The starting design is a nanobody modelled against a TfoX/Sxy family protein from Algiphilus sp., with its CDR2, CDR3 and part of its framework lying across the target's strands. Structures and binding effects here all come from prediction, and none has been measured in a laboratory.

Target sequence: MNADLQFAQLVADQLSEWAPIRPRRMFGGVGLFREGRMFALVYDGALYFKCNAQNAAAFDAVQAPAFCYHRQGRTIALSYRQAPEAAIDDADDLRGWADHAWRAALSKSHDTN

Starting nanobody, numbered sequentially: QVKLEESGGGLVQAGGSLRLSCAASGSLSSFNGVGWFRQAPGKEREFVADIMIGDGKTYYADSVKGRFTIYRDNYKNTVYLQMNSLKPEDTAVYYCNAVDLSDAREYWGQGTQVTVSS

Co-folded model of the target and the binder:
């Protein structure tokens, strides 16, 4: 089991009272899924949460980096921001970040249908 | 809506080969990545391989490295899984999975059965 998968499993265990979380390997990292939607990902030892306009200010307040990956000289930025390390140490804080990320994951998919 | 259709499964003897195909109803270029998972009876679905659509970078489960190859055909809107040196423990239903990270959505095909006899 690689380090990112182990870290993702720790996060899922910490969130177990919030929701059943399914870690899934993807593209060299690990996606964290609730009810078939990815609200977070782990890549290269860092946890990232899905963000939107509703939770962006909290990430901006701590200058959290966006998740980026590189392809043929191009940087692709995704709407995921790095969680503060302190969030992982406290299950209540982690649940709060996860809940806002979950709301961000829902906000685009069904509102216009 | 995006639909994924797997094909290419079947019965094969140990040591044999199969090529699975995953065709999308929309453009594969709209996904960040496409991959394959498998599920044997009574087991959880497990990762097999995936490919980043943008740069073609590939990733494999340790149990299939060196035997399976995932690749995309740019003209056919299709991702393939070439499976060589098949073993009975590769017997499973194989599912195509596509991920759109900006929409926080994943899509699954219906699955194709692969059975490897000894």
């Amino acid at each position: 089991m690689n380090a990112d998968l182990q870290f993702a499993q720790l996060v899922a265990d910490q969130l177990s009272e919030w929701a059943p979380i399914r870690p899934r390997r993807m593209f060299g990292g690990v996606g964290l899924f609730r009810e078939g939607r990815m609200f977070a990902l782990v890549y290269d030892g860092a946890l990232y949460f899905k963000c939107n306009a509703q939770n962006a200010a909290a990430f901006d307040a701590v200058q959290a980096p966006a998740f980026c990956y590189h392809r043929q000289g191009r940087t692709i930025a995704l709407s995921y921001r790095q969680a503060p390390e302190a969030a992982i140490d406290d299950a209540d804080d982690l649940r709060g970040w996860a809940d806002h990320a979950w709301r961000a994951a829902l906000s685009k998919s069904h509102d216009t249908n | 809506q995006v639909k994924l259709e797997e094909s290419g499964g079947g019965l094969v003897q140990a040591g044999g080969s199969l090529r699975l195909s995953c065709a999308a109803s929309g453009s594969l270029s709209s996904f960040n990545g496409v991959g394959w998972f498998r599920q044997a009876p009574g087991k959880e679905r497990e990762f097999v391989a995936d490919i980043m659509i943008g740069d073609g970078k590939t990733y494999y489960a340790d149990s299939v490295k060196g035997r399976f190859t995932i690749y995309r055909d740019n003209y056919k809107n299709t991702v393939y899984l070439q499976m060589n040196s098949l073993k009975p423990e590769d017997t499973a239903v194989y599912y195509c999975n596509a991920v759109d990270l900006s929409d926080a959505r994943e899509y699954w095909g219906q699955g194709t059965q692969v059975t490897v006899s000894s």

The binder's D50, M52, Y59 and V99 gather around target F27. CDR3 runs past target M38 and K50, and its E106 forms a salt bridge with target R24. Framework residues F37 and W108 also rest on that arginine, while F47 meets target R25. Each new design carries substitutions in the parent, the best binder so far, and is compared with it.

What do D50W, L101D and E106D do together? D50 touches target M26 and F27 and hydrogen-bonds to the F27 backbone. L101 lies against target M26, M38 and L78, and E106 pairs with target R24.

Result: The design ranks far lower, and the model cannot place it reliably. Crowding at position 50 or a charge in the greasy surroundings of 101 could be responsible.

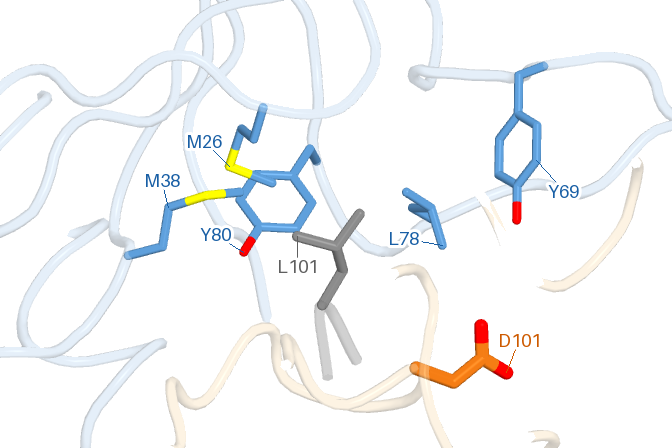
L101D laid onto the parent's pose near target M26, M38 and L78, with the old side chain gray, the new one orange and target residues blue. Only one of the repeated predictions is pictured each time, with dashes for its possible hydrogen bonds; some don't hold up in repeat predictions, and the text doesn't count them.

How do I51V, G54L and L101I fare? I51 only grazes target F27, and G54 grazes target R71 and Q72. L101 has its hydrophobic contacts and a backbone hydrogen bond to target Y80.

Result: The modelled interface improves, and this design becomes the parent. L54 packs against target Y69 and bonds through its backbone to R71. V51 makes no lasting contact and I101 merely brushes target K50, while V99 shifts from target F27 to M26 and F33. The new hydrophobic contact at 54 plausibly helps, though its effect is not isolated.

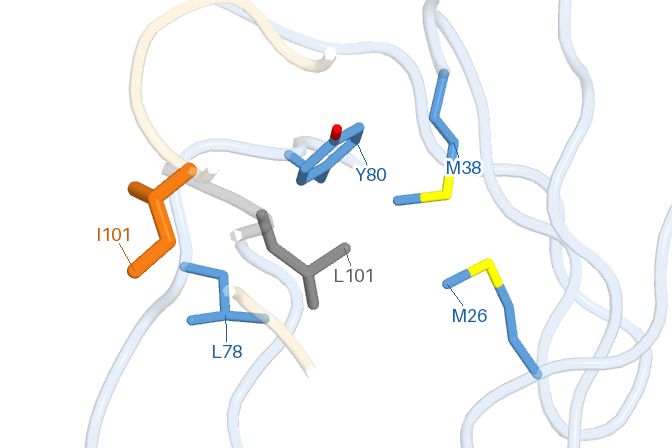
L101I beside target M26, M38, L78 and Y80.

What happens with Y59H, A104K and E106D? Y59 covers target F27 and G28. A104 nestles among target M38, K50 and A105, and E106 reaches target R24, F33 and G36.

Result: The combination is predicted to diminish binding. H59 keeps the packing but loses a hydrogen bond to the target F27 backbone, and D106 preserves the salt bridge. K104 brings a positive charge close to target K50, so repulsion is a likely cost.

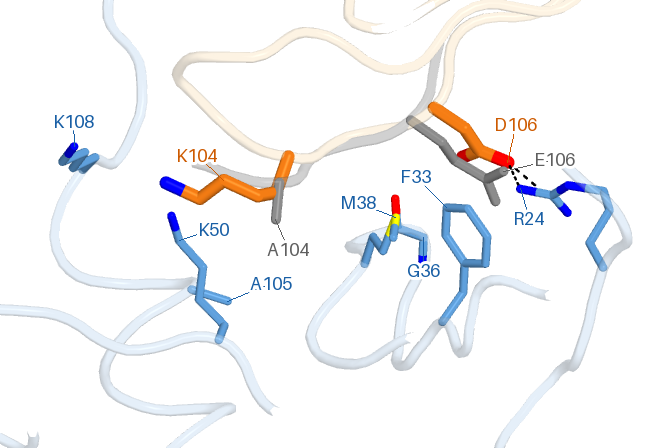
A104K and E106D with target R24, F33, M38 and K50.

And if Y59H is paired with L54I? L54 sits on target Y69, while Y59 lies over target F27 and G28 and bonds to the F27 backbone.

Result: This design is superior by the score and takes over as parent. I54 packs on both target Y69 and R71, and H59 hydrogen-bonds to the target G28 backbone. V99 regains target F27, and S102 its backbone bond to target K50. The branched isoleucine and smaller ring may let the loops settle more closely.

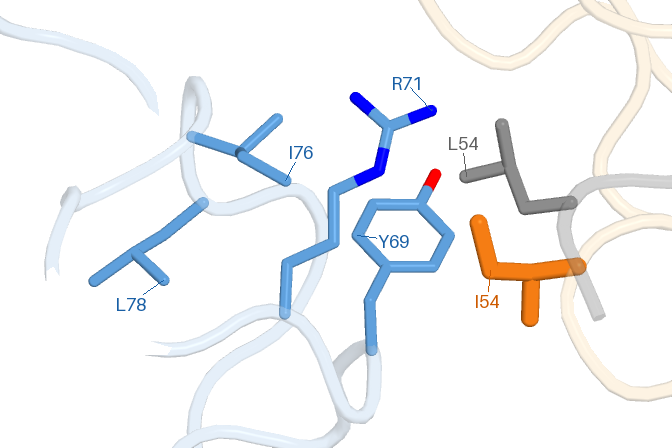
L54I near target Y69, R71, I76 and L78.

How does CDR3 respond to I101F, S102F and D103E? I101 and S102 both bond through their backbones to target K50, and S102 touches target K108. D103 holds target R37 by a salt bridge and a backbone hydrogen bond.

Result: The modelled interface deteriorates. F101 reaches target M26, F27, M38 and L78, and F102 meets target S109, but E103 loses the salt bridge. N32, V99 and A104 each give up a contact too, suggesting that the added bulk displaces useful neighbors.

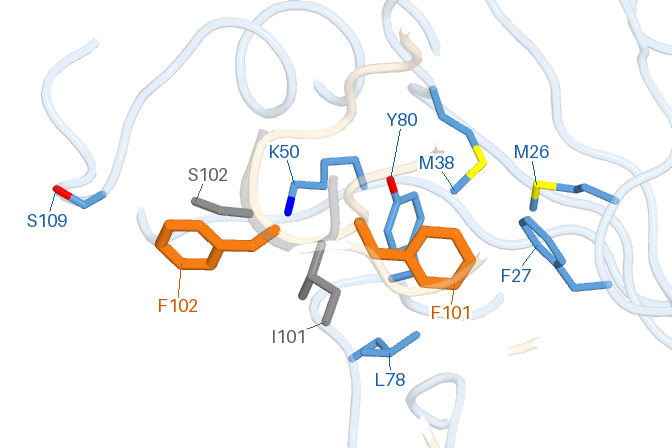
I101F and S102F among target M26, F27, M38, K50 and S109.

What is the effect of G33D, H59Y and D103E? G33 lies at the fringe of target F27, H59 contacts target F27 and G28, and D103 pairs with target R37.

Result: These substitutions are predicted to be very harmful, leaving no dependable pose. A charge where glycine left room beside an aromatic ring may be costly, as may the longer acid at 103.

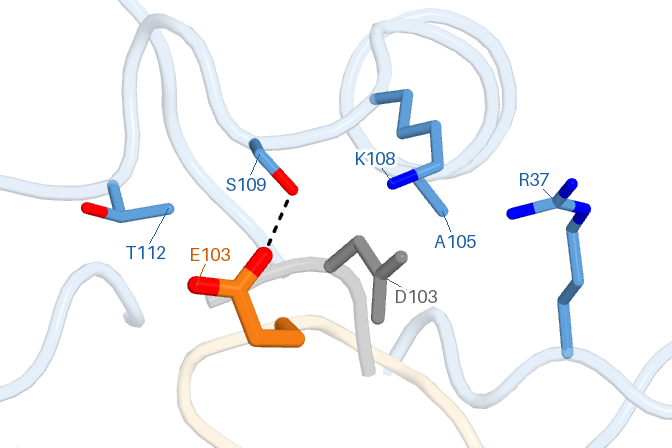
D103E near target R37, K108 and S109.

What follows from D50S and D103Y? The first aspartate bonds to the backbone of target F27, and the second pairs with target R37.

Result: The design is far inferior by the score, with no trustworthy placement. Both carboxylates are gone, which probably weakens two separate polar anchors.

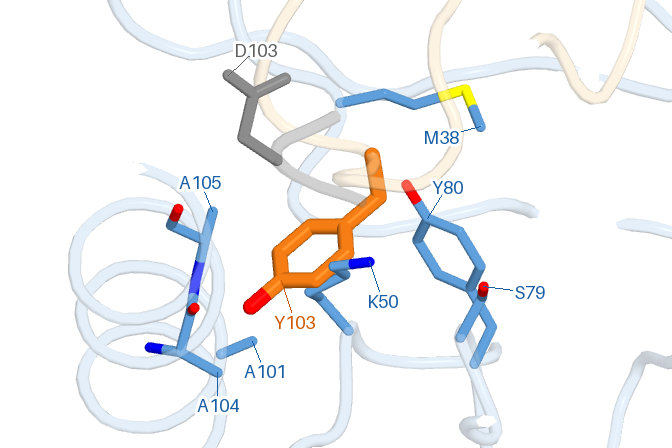
D103Y laid onto the parent's pose near target M38, K50 and Y80.

Where do N97Y and S102T lead? N97 hardly reaches target M26, while S102 contacts target K50 and K108.

Result: The pair is predicted to be harmless but no real help, so the parent stays. Y97 gains packing on target R24, whereas T102 only skims the target. The backbone bonds from positions 101 and 102 to target K50 disappear, as does the D103 salt bridge. Gains and losses may cancel.

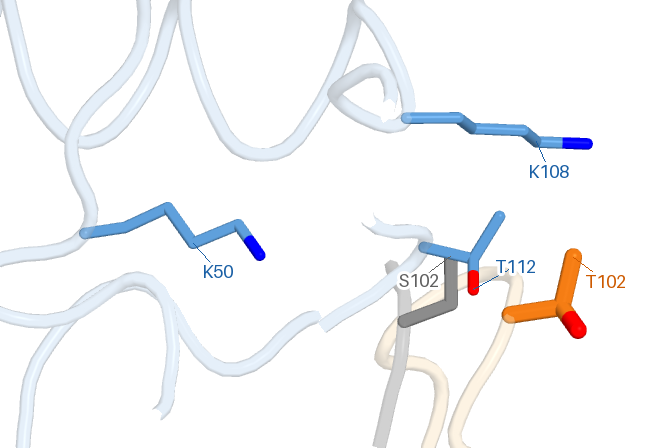
S102T with target K50, K108 and T112.

What if I54G and H59Y restore two starting residues? I54 rests on target Y69 and R71, and H59 bonds to the target G28 backbone.

Result: The modelled interface deteriorates sharply. G54 has no side chain to cover target Y69, and Y59 keeps its packing without the hydrogen bond. I101 picks up target M38, L78 and Y80, but that apparently cannot offset the losses in CDR2.

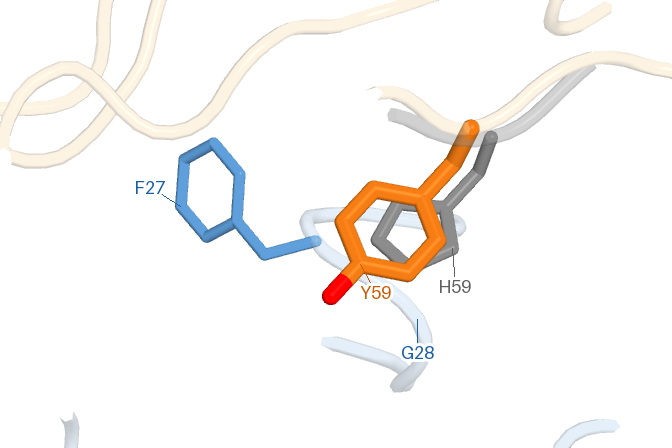
H59Y beside target F27 and G28.

How do G33L, D50E and D103T compare with the parent? G33 and D50 both border target F27, and D103 contacts target R37 and S109.

Result: They are predicted to diminish binding greatly, and no convincing pose emerges. Glutamate keeps the charge at 50, but its length, together with a leucine at 33, could crowd target F27. Threonine also cannot form the salt bridge at 103.

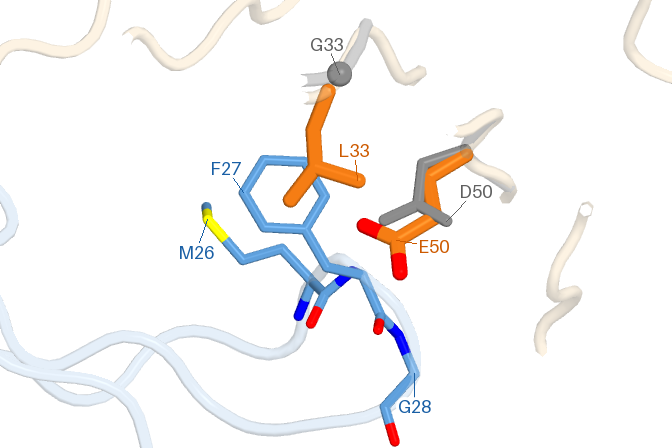
D50E and G33L laid onto the parent's pose near target M26, F27 and G28.

What comes of combining D55R with D103E? D55 makes only glancing contact with target H70, while D103 pairs with target R37.

Result: The design ranks much lower, and its position on the target is uncertain. An arginine at 55 might be repelled by nearby target R71, and glutamate may fit poorly at 103. The two effects cannot be separated.

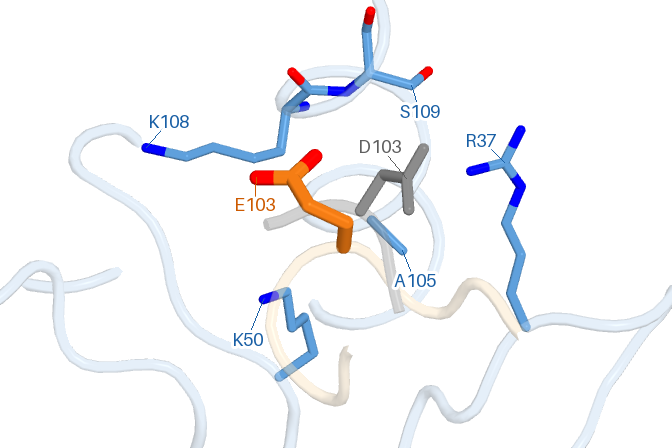
D103E laid onto the parent's pose near target R37, K50 and K108.

What do D50N and M52F bring? Both original residues pack against target F27, and D50 also touches target M26 and bonds to the F27 backbone.

Result: The prediction is that they are severely harmful, with no reliable pose. Asparagine keeps aspartate's shape without its charge and may accept the hydrogen bond less well. A rigid ring might also fit worse than flexible methionine.

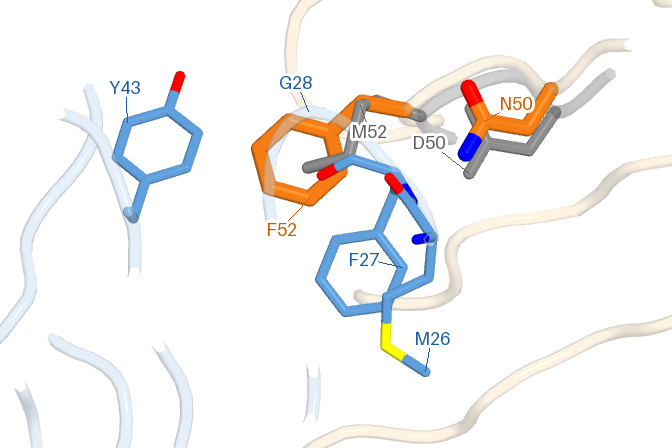
M52F and D50N around target M26, F27, G28 and Y43.

How does V51I perform alongside I54G and H59Y? V51 has no persistent target contact, I54 covers target Y69 and R71, and H59 lies over target F27 and G28.

Result: The design is inferior by the score. The packing at 54 and the hydrogen bond at 59 are lost, along with the D103 salt bridge. The drop is smaller than with I54G and H59Y alone, but I51 makes no steady contact that would explain why.

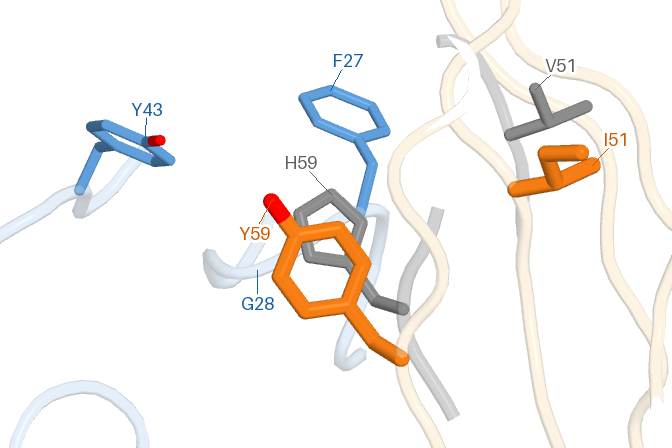
H59Y and V51I with target F27, G28 and Y43.

And when E106G accompanies I54G and H59Y? Beyond the CDR2 contacts of I54 and H59, E106 pairs with target R24, packs on target F33 and bonds backbone to backbone with target G36.

Result: This design ranks far lower and cannot be placed with confidence. The CDR2 pair already costs a great deal, and losing the acid at 106 probably removes another support.

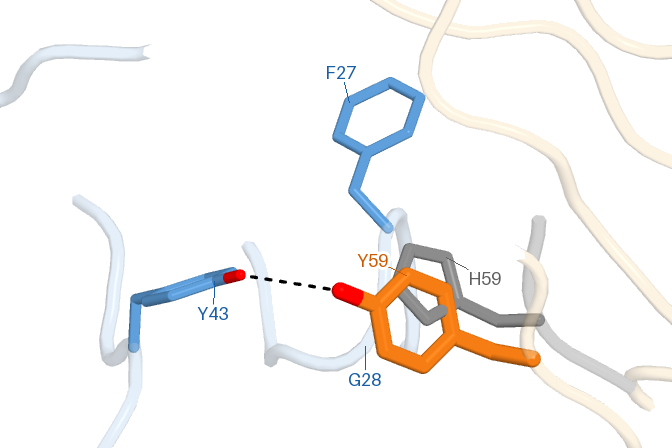
H59Y near target F27, G28 and Y43.

What changes with N32I, D55P and I101T? N32 touches target F27, D55 scarcely meets target H70, and I101 bonds through its backbone to target K50.

Result: The set is predicted to boost binding and gives the new parent. I32 spans target F27 and L78. P55 packs on target Y69, R71 and I76 and makes a backbone bond to R71, while T101 retains the bond to target K50. Wider hydrophobic coverage is a likely reason, and proline may also stiffen CDR2.

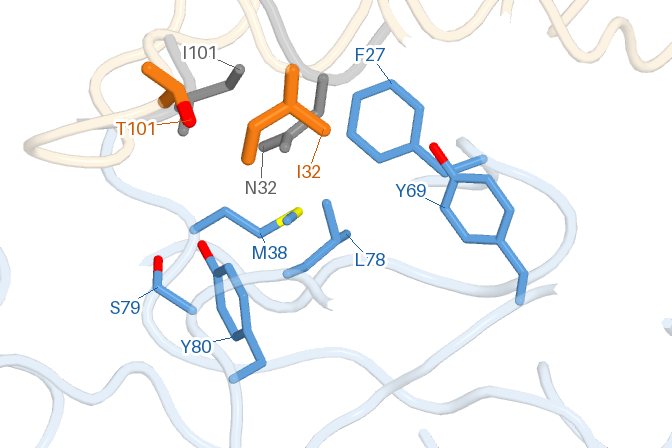
N32I and I101T near target F27, M38, Y69 and L78.

What is the outcome of D50A, M52L and A104D? D50 bonds to the target F27 backbone, M52 touches target F27, Y69 and L78, and A104 fits against target M38.

Result: The modelled interface deteriorates greatly, although D104 gains a salt bridge to target K50 and a hydrogen bond to Y80. A50 cannot make the aspartate's hydrogen bond, L52 trades target Y69 and L78 for Y43, and H59 and V99 both leave target F27. Loosening that cluster seems to outweigh the new charge pair.

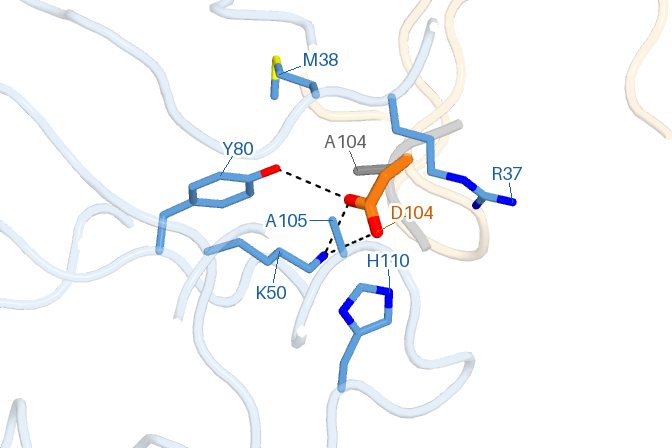
A104D with target R37, M38, K50 and Y80.

The best design overall carries N32I, I51V, G54I, D55P, Y59H and L101T. It ranks far higher than the start, and its predicted interface is moderately confident.

Final sequence: QVKLEESGGGLVQAGGSLRLSCAASGSLSSFIGVGWFRQAPGKEREFVADVMIIPGKTHYADSVKGRFTIYRDNYKNTVYLQMNSLKPEDTAVYYCNAVDTSDAREYWGQGTQVTVSS

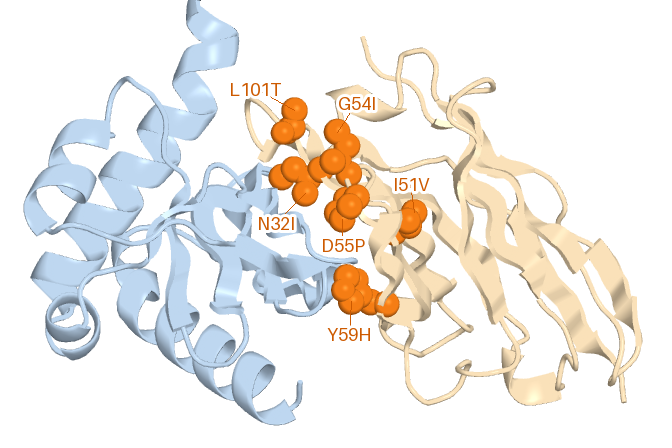
The final complex, with the target pale blue, the binder pale orange and side chains that differ from the start as orange spheres.

The predictions favor a binder that encloses target F27 with I32, M52, H59 and V99, while D50 bonds to its backbone. They also favor hydrophobic residues at 54 and 55, here isoleucine and proline, over the patch formed by target Y69, R71 and I76. In CDR3, they favor D103 facing target R37, an acid at 106 facing target R24, and a small residue at 104 beside target M38. Positions 101 and 102 hold target K50 through their backbones and appear not to need large side chains. Framework residues F37, F47 and W108 complete the interface over target R24 and R25.

The predictions disfavor replacing D50 or D103, even conservatively, filling in G33, returning to glycine at 54 with tyrosine at 59, and placing positive charges near target K50 or R71. Because the substitutions came in groups, these preferences rest on patterns across designs, and no single residue is proven essential.